# Substitutions in an antibody Fv against a Rhodobacterales enamine/imine deaminase

The target is an enamine/imine deaminase from Rhodobacterales.

Target sequence: MKKIETREAALPLGHYSQAIVSGDLVFVSGVLPIEPGAELDSSRSFKEQAECVLRNAAAILKEAGANLSNVVKATVYVTNIENWKDFDQAYAAAFGEHKPARAVAPVPNLHHGFDVEMELIASVSGN

Starting Fv, numbered sequentially along each chain: VH: QVQLVETGGGLVQPGGSLRLSCEASEINLSDYEMTWVRQAPGKGLEWVSLILKSGRTYLSDSLKGRFTVSRDNSKNTMNLEMNSLRAGDTAVYYCARLRDRSRGDKPVWGQGTTVTVSS VL: AIQLTQSPSSLSASVGDRVTITCQATHDVHPYLNWYQQKPGKAPKLLIYDADNLATGVPSRFSGSGFGTTFTFTISSLQPEDIATYFCHQDRTAPFIFGPGTKVEIK

Structure prediction before any mutation:
Amino acid sequence: MKKIETREAALPLGHYSQAIVSGDLVFVSGVLPIEPGAELDSSRSFKEQAECVLRNAAAILKEAGANLSNVVKATVYVTNIENWKDFDQAYAAAFGEHKPARAVAPVPNLHHGFDVEMELIASVSGN
Amino acid sequence: QVQLVETGGGLVQPGGSLRLSCEASEINLSDYEMTWVRQAPGKGLEWVSLILKSGRTYLSDSLKGRFTVSRDNSKNTMNLEMNSLRAGDTAVYYCARLRDRSRGDKPVWGQGTTVTVSS
Amino acid sequence: AIQLTQSPSSLSASVGDRVTITCQATHDVHPYLNWYQQKPGKAPKLLIYDADNLATGVPSRFSGSGFGTTFTFTISSLQPEDIATYFCHQDRTAPFIFGPGTKVEIK
Repeated sequence: MKKIETREAALPLGHYSQAIVSGDLVFVSGVLPIEPGAELDSSRSFKEQAECVLRNAAAILKEAGANLSNVVKATVYVTNIENWKDFDQAYAAAFGEHKPARAVAPVPNLHHGFDVEMELIASVSGN
Repeated sequence: QVQLVETGGGLVQPGGSLRLSCEASEINLSDYEMTWVRQAPGKGLEWVSLILKSGRTYLSDSLKGRFTVSRDNSKNTMNLEMNSLRAGDTAVYYCARLRDRSRGDKPVWGQGTTVTVSS
Repeated sequence: AIQLTQSPSSLSASVGDRVTITCQATHDVHPYLNWYQQKPGKAPKLLIYDADNLATGVPSRFSGSGFGTTFTFTISSLQPEDIATYFCHQDRTAPFIFGPGTKVEIK
């Protein structure tokens, strides 16, 4: 079991790892739209937040020896379901032709006042 | 043994430019997060810049616009371009390999190179 | 931007004494607070990383603790070779600054 930690993505702000590699599977913790090395800023647009989440997720996967095309499951939490279309556009741009299993669920709020959070499971066995 | 050697220091007049280089032995710099730190005579440590494995850079706010950090992977060097130098930039400049959070490698510091900005 | 302070700015103690240095941050930096030792004319040396982890090869008399904005560095039994200046350093949020330092001397 390997703990993943990279400054290419937002470092953990609590008692968790950015990801854990177990066998061929990569378990990515919930990714918030925190710019690496910057102060927290939840005032950015939903589109900017979604893009930040996807960039952070990609950086974490890269440190684990994977990339977005290895993602088998994405679970996405939003504070406003009206943002679904903007999320889907950013998501599709990042994943391209690859279509992971996905859920998008509304929640009352997210940590630090952010509007979106995503967790992932990826598999390196297809590499 | 891993060593970092800084070069390019010297005496320069205010408004001048210098380019510092940090050359590594026994490691590829692109595998690590690398930093510049400076220390004015008799003063504390001042963080200057960080460059990540990806090439993403961070620079001290007071130095943005005058200093640039870069890495040349073909020469295995990290560079600090310093422009519009002021007396307050007089310091010993250290390069360092930061602790690798994934690999757990021990940090390494160079011995420093001295920059003096004086009329 | 985040500011760091250290107390005391200097201290003098006897061999064998317990020495404690405090670092205060203006913003929560936990756990990304590190402690460095610097001897005159030498490059800094990492002692403690991420608040409370002892760096490889560092004697066990050195320790760190802290949470949120307040962090403590301790030498459990001061040795002659521990004469140095000690700096805290935060690397959570850019700029990744150092504290002003604490000079430790032997009586």

All structures and outcomes here come from prediction rather than measurement, so real binding may differ.

## 1. VH L52R / VL Y32N

This double mutant is a far poorer predicted binder than the starting design, which remains the incumbent. In that design, VH Leu52 in CDR-H2 lies against target Arg7 and Glu8. VL Tyr32 in CDR-L1 covers target Leu11 and Pro12 and hydrogen-bonds to the Pro12 backbone.

The mutant cannot be placed reliably on the target. Arginine may repel target Arg7, and asparagine offers little nonpolar surface in place of the ring, but the two effects cannot be separated.

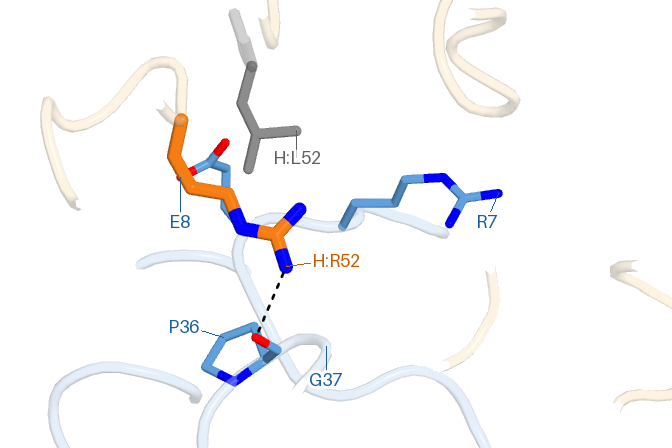
VH L52R is shown near target Arg7, Glu8, Pro36 and Gly37, with the old side chain gray, the new one orange and target residues blue. Each close-up shows one of several predicted models, with close polar atoms joined by dashes; only those that persist from model to model count as bonds in the text.

## 2. VL Y32F/F96E

The calculation strongly disfavors this pair and finds no dependable binding mode. Y32F keeps the ring but removes the hydroxyl available to bond with the target Pro12 backbone. F96E puts a carboxylate in CDR-L3, where phenylalanine only grazes target Arg7 and Gly37. A lost hydrogen bond or a poorly solvated charge could each be responsible.

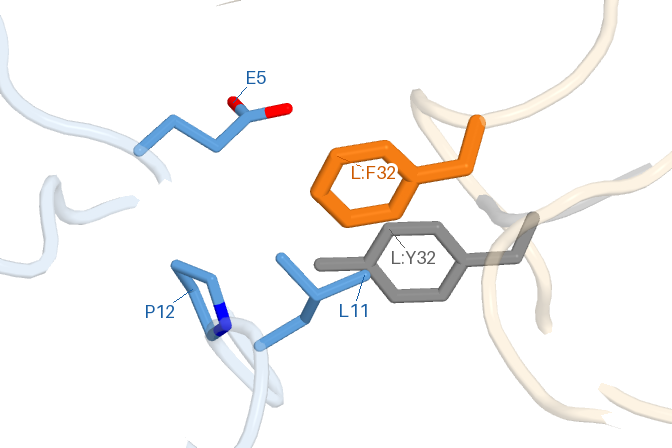
VL Y32F is shown with target Glu5, Leu11 and Pro12.

## 3. VL Y32W

Tryptophan ranks far lower than the incumbent, and its complex is too uncertain for contacts to be read. This time the loss belongs to VL position 32 alone, so aromatic character is not enough. The larger indole probably cannot reproduce both the fit of tyrosine against target Leu11 and Pro12 and its backbone hydrogen bond.

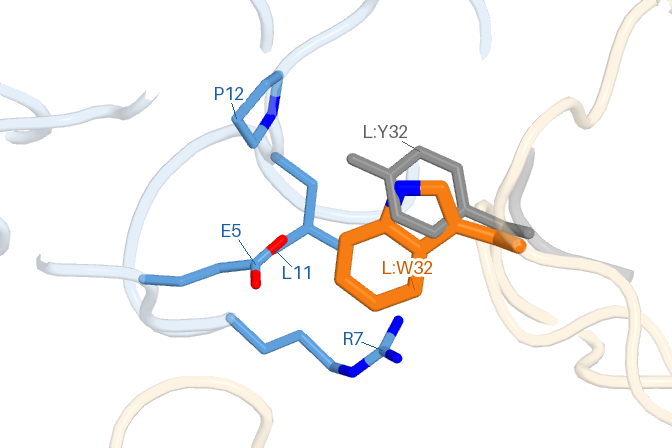
VL Y32W is laid onto the incumbent's pose beside target Glu5, Arg7, Leu11 and Pro12.

## 4. VH L52I / VL A94T

Together these substitutions are expected to reduce affinity. In the incumbent, VH Leu52 rests on target Arg7 and Glu8, while VL Ala94 in CDR-L3 forms a main-chain hydrogen bond with the backbone of target Gly37. Both replacements branch at the beta carbon, which could crowd such close approaches. With no trustworthy geometry for the mutant, neither can be singled out.

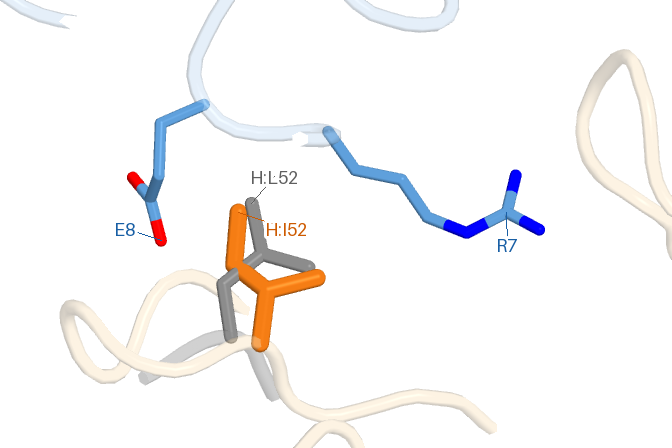
VH L52I is shown beside target Arg7 and Glu8.

## 5. VH L50R / VL Y32M

The modelled interface deteriorates sharply, leaving the orientation of the Fv unresolved. VH Leu50 in CDR-H2 only brushes target Arg7, but an arginine there could bring like charges together. Methionine at VL position 32 is hydrophobic, yet lacks the ring and hydroxyl that tyrosine presents to target Leu11 and Pro12. Either change may contribute.

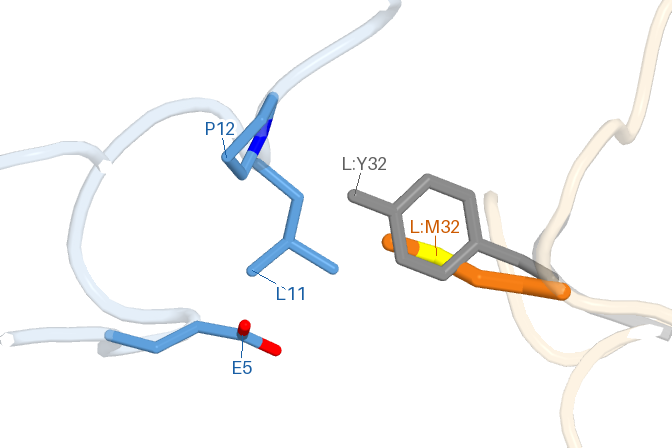
VL Y32M is shown with target Glu5, Leu11 and Pro12.

## 6. VL T93I

This mutant is a far better predicted binder and becomes the incumbent. VL Thr93 in CDR-L3 contacts target loop residues Ala38 and Glu39, whereas isoleucine concentrates on Glu39. Around it, VL His27 gains packing and a hydrogen bond with target Glu39, and VL Phe96 settles against target Gly37 as VH Tyr58 loses that contact.

The larger nonpolar side chain plausibly suits the aliphatic part of the glutamate and helps seat VL against this loop.

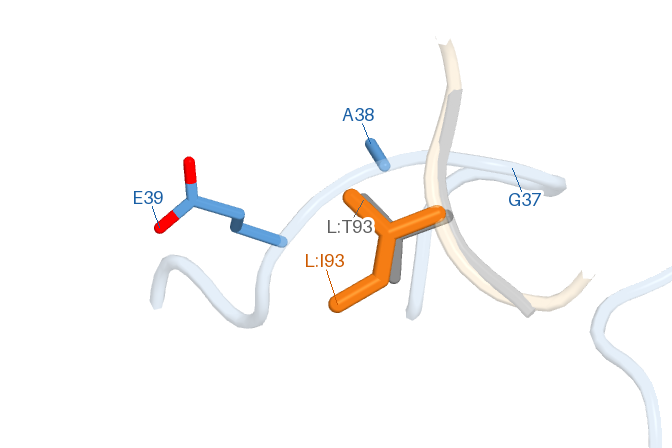
VL T93I is shown with target Gly37, Ala38 and Glu39.

## 7. VL F96W

Enlarging this CDR-L3 ring is disfavored by the calculation. VL Phe96 sits against target Gly37, but tryptophan only skims target Arg7. CDR-H2 also changes: VH Lys53 and Ser54 lose their backbone hydrogen bonds to target Glu8, and VH Tyr58 loses its bond to the target Pro36 backbone.

A new salt bridge from VH Arg56 to target Glu8 does not compensate. The extra bulk seems to shift the Fv away from several well-aligned polar contacts.

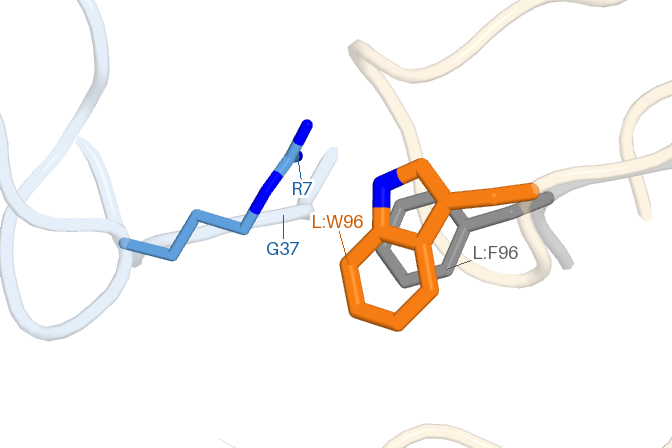
VL F96W is shown near target Arg7 and Gly37.

## 8. VH E33D

The shorter acid in CDR-H1 ranks lower than the incumbent. Aspartate keeps the salt bridge to target Arg7, but no longer packs against it and sits near the like charge of target Glu8. VL His27 lets go of target Glu39, and VL Tyr32 loses its hydrogen bond to target Pro12, although it and VH Ser102 gain bonds to target Glu5.

The extra methylene of glutamate apparently helps position the charge at the arginine and clear of the neighboring acid.

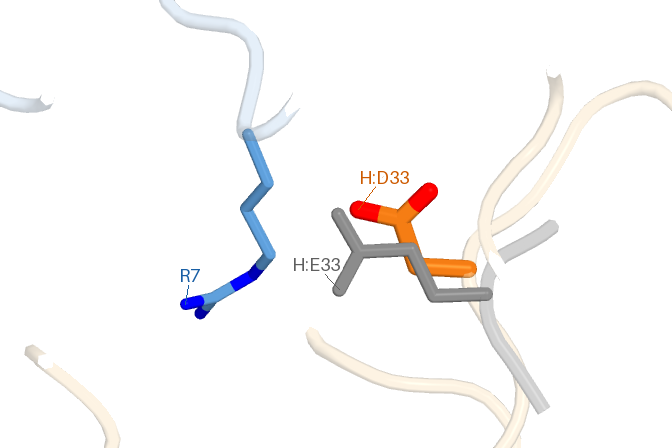
VH E33D is shown with target Arg7.

## 9. VH Y58F

Predicted binding is essentially unchanged, so the incumbent keeps its tyrosine. VH Tyr58 in CDR-H2 hydrogen-bonds to the backbone of target Pro36, while phenylalanine makes a nonpolar contact with that proline instead. The exchange appears roughly even, suggesting that this hydroxyl is dispensable.

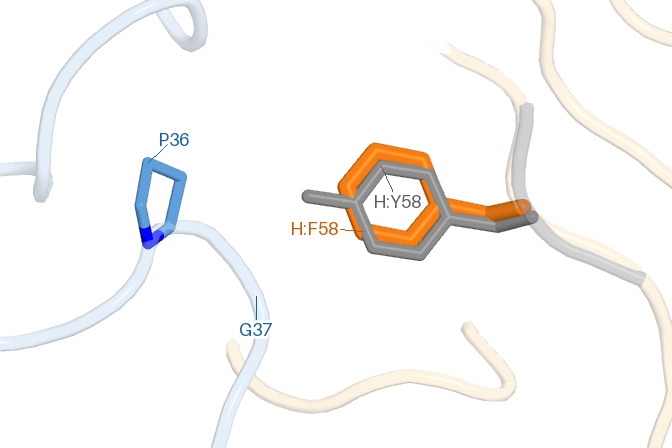
VH Y58F is shown beside target Pro36 and Gly37.

## 10. VH S102T / VL H30Y

This pair is expected to enhance affinity, and both substitutions are carried forward. In CDR-H3, VH Thr102 retains serine's hydrogen bond to Glu63 on a target helix. It adds packing against target Glu63 and Ile4, plus a hydrogen bond to the strand backbone at target Glu5. VL position 30 in CDR-L1 makes no persistent target contact with either side chain.

Elsewhere, VL Ile93 picks up target Ala38, while VL His27 loses its hold on target Glu39. Threonine's added methyl group is the more obvious explanation, but neither substitution is tested alone.

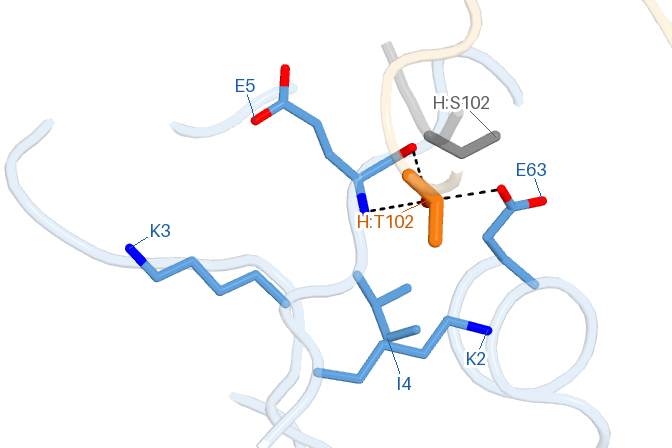
VH S102T is shown with target Lys2, Lys3, Ile4, Glu5 and Glu63.

## 11. VH R101Y

Tyrosine at this CDR-H3 position gives a much poorer predicted binder. VH Arg101 lies along target Glu5 and Leu11 and forms a salt bridge with Glu5, though it also approaches the like charge of target Arg7. Tyrosine keeps only the Glu5 packing. Contacts from VH Thr102 to target Ile4 and from VL Ile93 to target Ala38 disappear too.

This mutant does not reveal which loss matters. One possibility is that a broad, rigid ring fits poorly among these charged side chains.

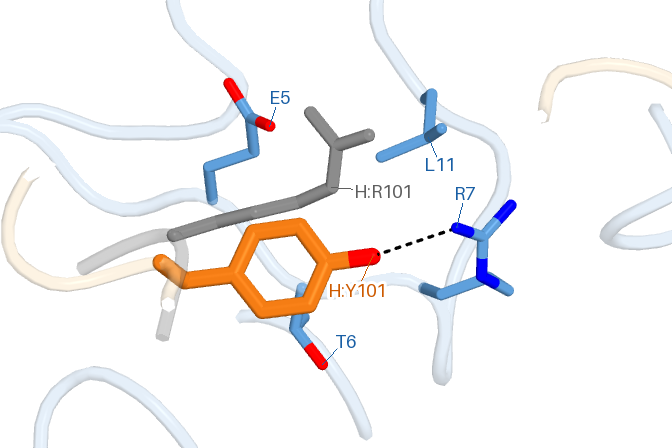
VH R101Y is shown with target Glu5, Thr6, Arg7 and Leu11.

## 12. VL H27N/F96M

The double mutant ranks far below the incumbent. VL His27 in CDR-L1 has only a marginal contact with target Glu39, and asparagine makes no lasting one. VL Met96 meets target Arg7 instead of Gly37, and VL Ile93 loses target Ala38. Removing the phenyl ring may loosen CDR-L3 against that loop, although H27N could share responsibility.

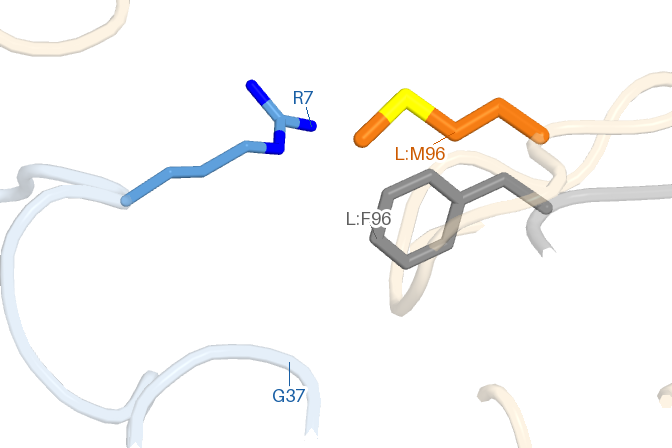
VL F96M is shown near target Arg7 and Gly37.

## 13. VH L52F

A large drop in affinity is predicted for this substitution. Phenylalanine contacts target Arg7 and Glu8, just as leucine does. VL Ile93 loses target Ala38, but VL His27 regains target Glu39 and VL Phe96 adds packing against target Arg7.

These contacts do not explain so large a drop. Since the mutants carrying arginine or isoleucine here also rank lower, the site may depend on leucine's particular shape.

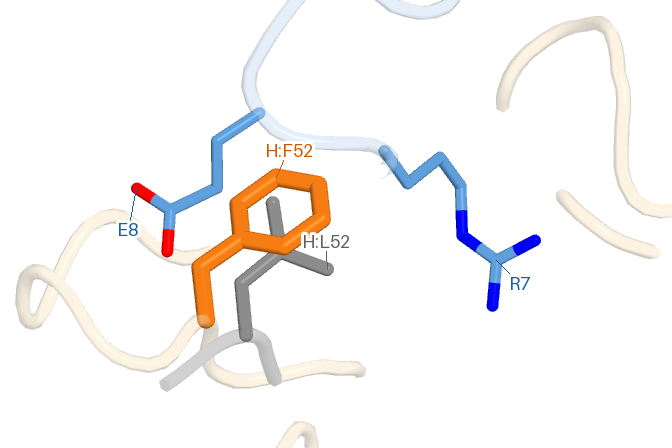
VH L52F is shown beside target Arg7 and Glu8.

## 14. VH R101N

Asparagine ranks about level with the incumbent and is not adopted. It packs against target Glu5 and replaces the salt bridge with a hydrogen bond, shedding both the target Leu11 contact and the repulsion from target Arg7. VH Glu33 gains a bond to the Arg7 backbone, while VH Thr102 loses target Ile4.

The salt bridge is therefore replaceable, and its loss alone is unlikely to explain R101Y. What arginine and asparagine share, and tyrosine lacks in the model, is a polar bond to target Glu5.

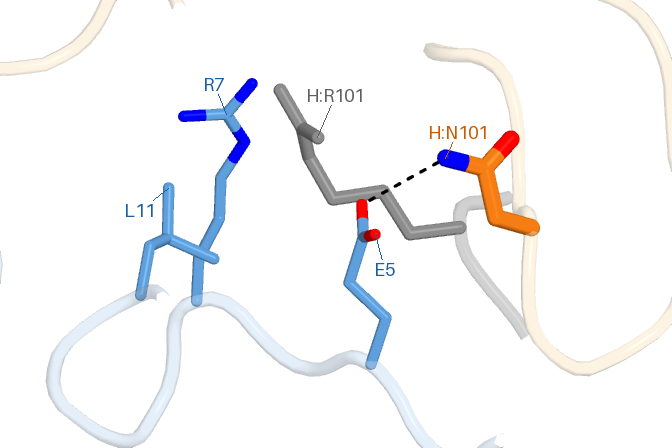
VH R101N is shown with target Glu5, Arg7 and Leu11.

## 15. VH N28I / VL I93T

With this pair, the modelled interface deteriorates. VH position 28 in CDR-H1 has no stable target contact before or after. Returning VL position 93 to threonine removes its packing against target Ala38 and Glu39. The reversion is the likelier cause, in keeping with mutant 6, though an indirect effect of N28I cannot be excluded.

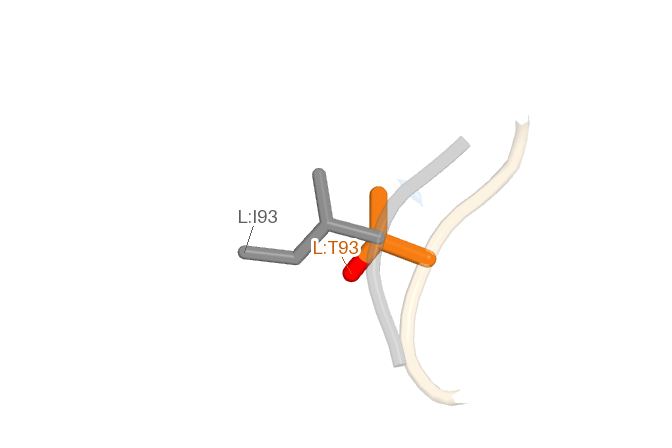
VL I93T is shown with the old binder laid onto the new pose and no target residue near enough to draw.

## 16. VH R56H

The calculation is indifferent to this CDR-H2 substitution, and the incumbent stands. VH Arg56 has only a glancing contact with target Pro36, and histidine has no consistent contact. The position seems too peripheral for this change in charge and length to matter.

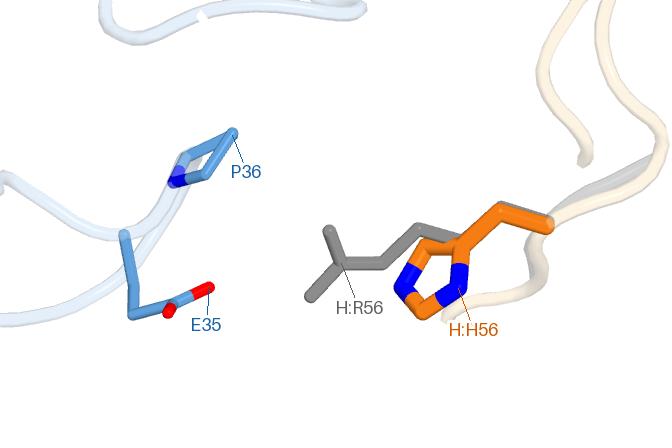
VH R56H is shown near target Glu35 and Pro36.

## 17. VL P31Y

This CDR-L1 mutant is favored by the calculation and replaces the incumbent. VL Pro31 makes no sustained target contact, and tyrosine only just reaches target Pro12 and Gly14. The clearer change is next door, where VL Tyr30 now rests against target Leu13.

The benefit may be indirect: removing proline's backbone constraint could let the loop present the tyrosine introduced in mutant 10.

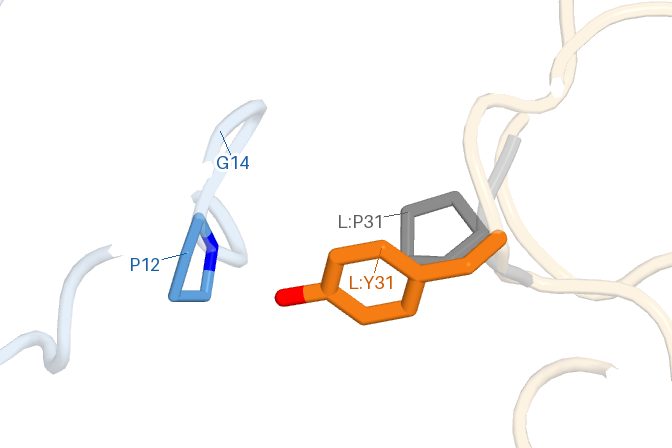
VL P31Y is shown with target Pro12 and Gly14.

## The resulting design

The best design overall carries VH S102T and VL H30Y/P31Y/T93I. It is a far better predicted binder than the starting Fv, and its interface is modelled with confidence.

Final Fv: VH: QVQLVETGGGLVQPGGSLRLSCEASEINLSDYEMTWVRQAPGKGLEWVSLILKSGRTYLSDSLKGRFTVSRDNSKNTMNLEMNSLRAGDTAVYYCARLRDRTRGDKPVWGQGTTVTVSS VL: AIQLTQSPSSLSASVGDRVTITCQATHDVYYYLNWYQQKPGKAPKLLIYDADNLATGVPSRFSGSGFGTTFTFTISSLQPEDIATYFCHQDRIAPFIFGPGTKVEIK

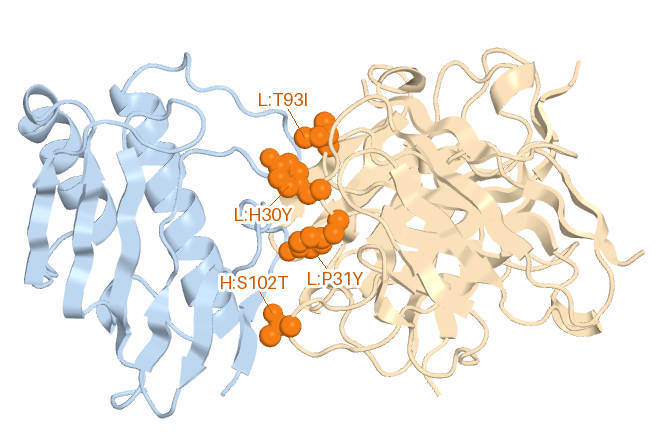
The final complex is shown with the target pale blue, the binder pale orange and the side chains that differ from the start as orange spheres.

## What this target wants from a binder

Around target Arg7 and Glu8, the predictions favor well-placed acids and a close fit. VH Glu33 and VL Asp91 both form salt bridges with the arginine, and glutamate is preferred to aspartate at VH position 33. VH Leu52 supplies packing, while VH Lys53 and Ser54 hold target Glu8 through backbone hydrogen bonds.

At target Ile4, Glu5 and Glu63, the favored designs combine polar bonds with packing. Arginine or asparagine serves at VH position 101, and VH Lys53 pairs with target Glu63. VH Thr102 fits here too, though its benefit is seen only alongside VL H30Y.

On the target loops, the predictions favor nonpolar surface supported by bonds to the backbone. VL Tyr32 and Tyr30 cover target Leu11 to Leu13, with tyrosine preferred to proline between them. VL Ile93, Ala94 and Phe96 engage target Gly37 to Glu39, and the isoleucine gives the largest predicted gain.

The calculation tolerates VH Y58F and R56H. It argues against bulkier aromatics in the established interface, namely VH L52F and R101Y and VL Y32W and F96W. Every mutant that replaces VH Leu52, VL Tyr32 or VL Phe96 ranks lower, so the predictions favor keeping all three.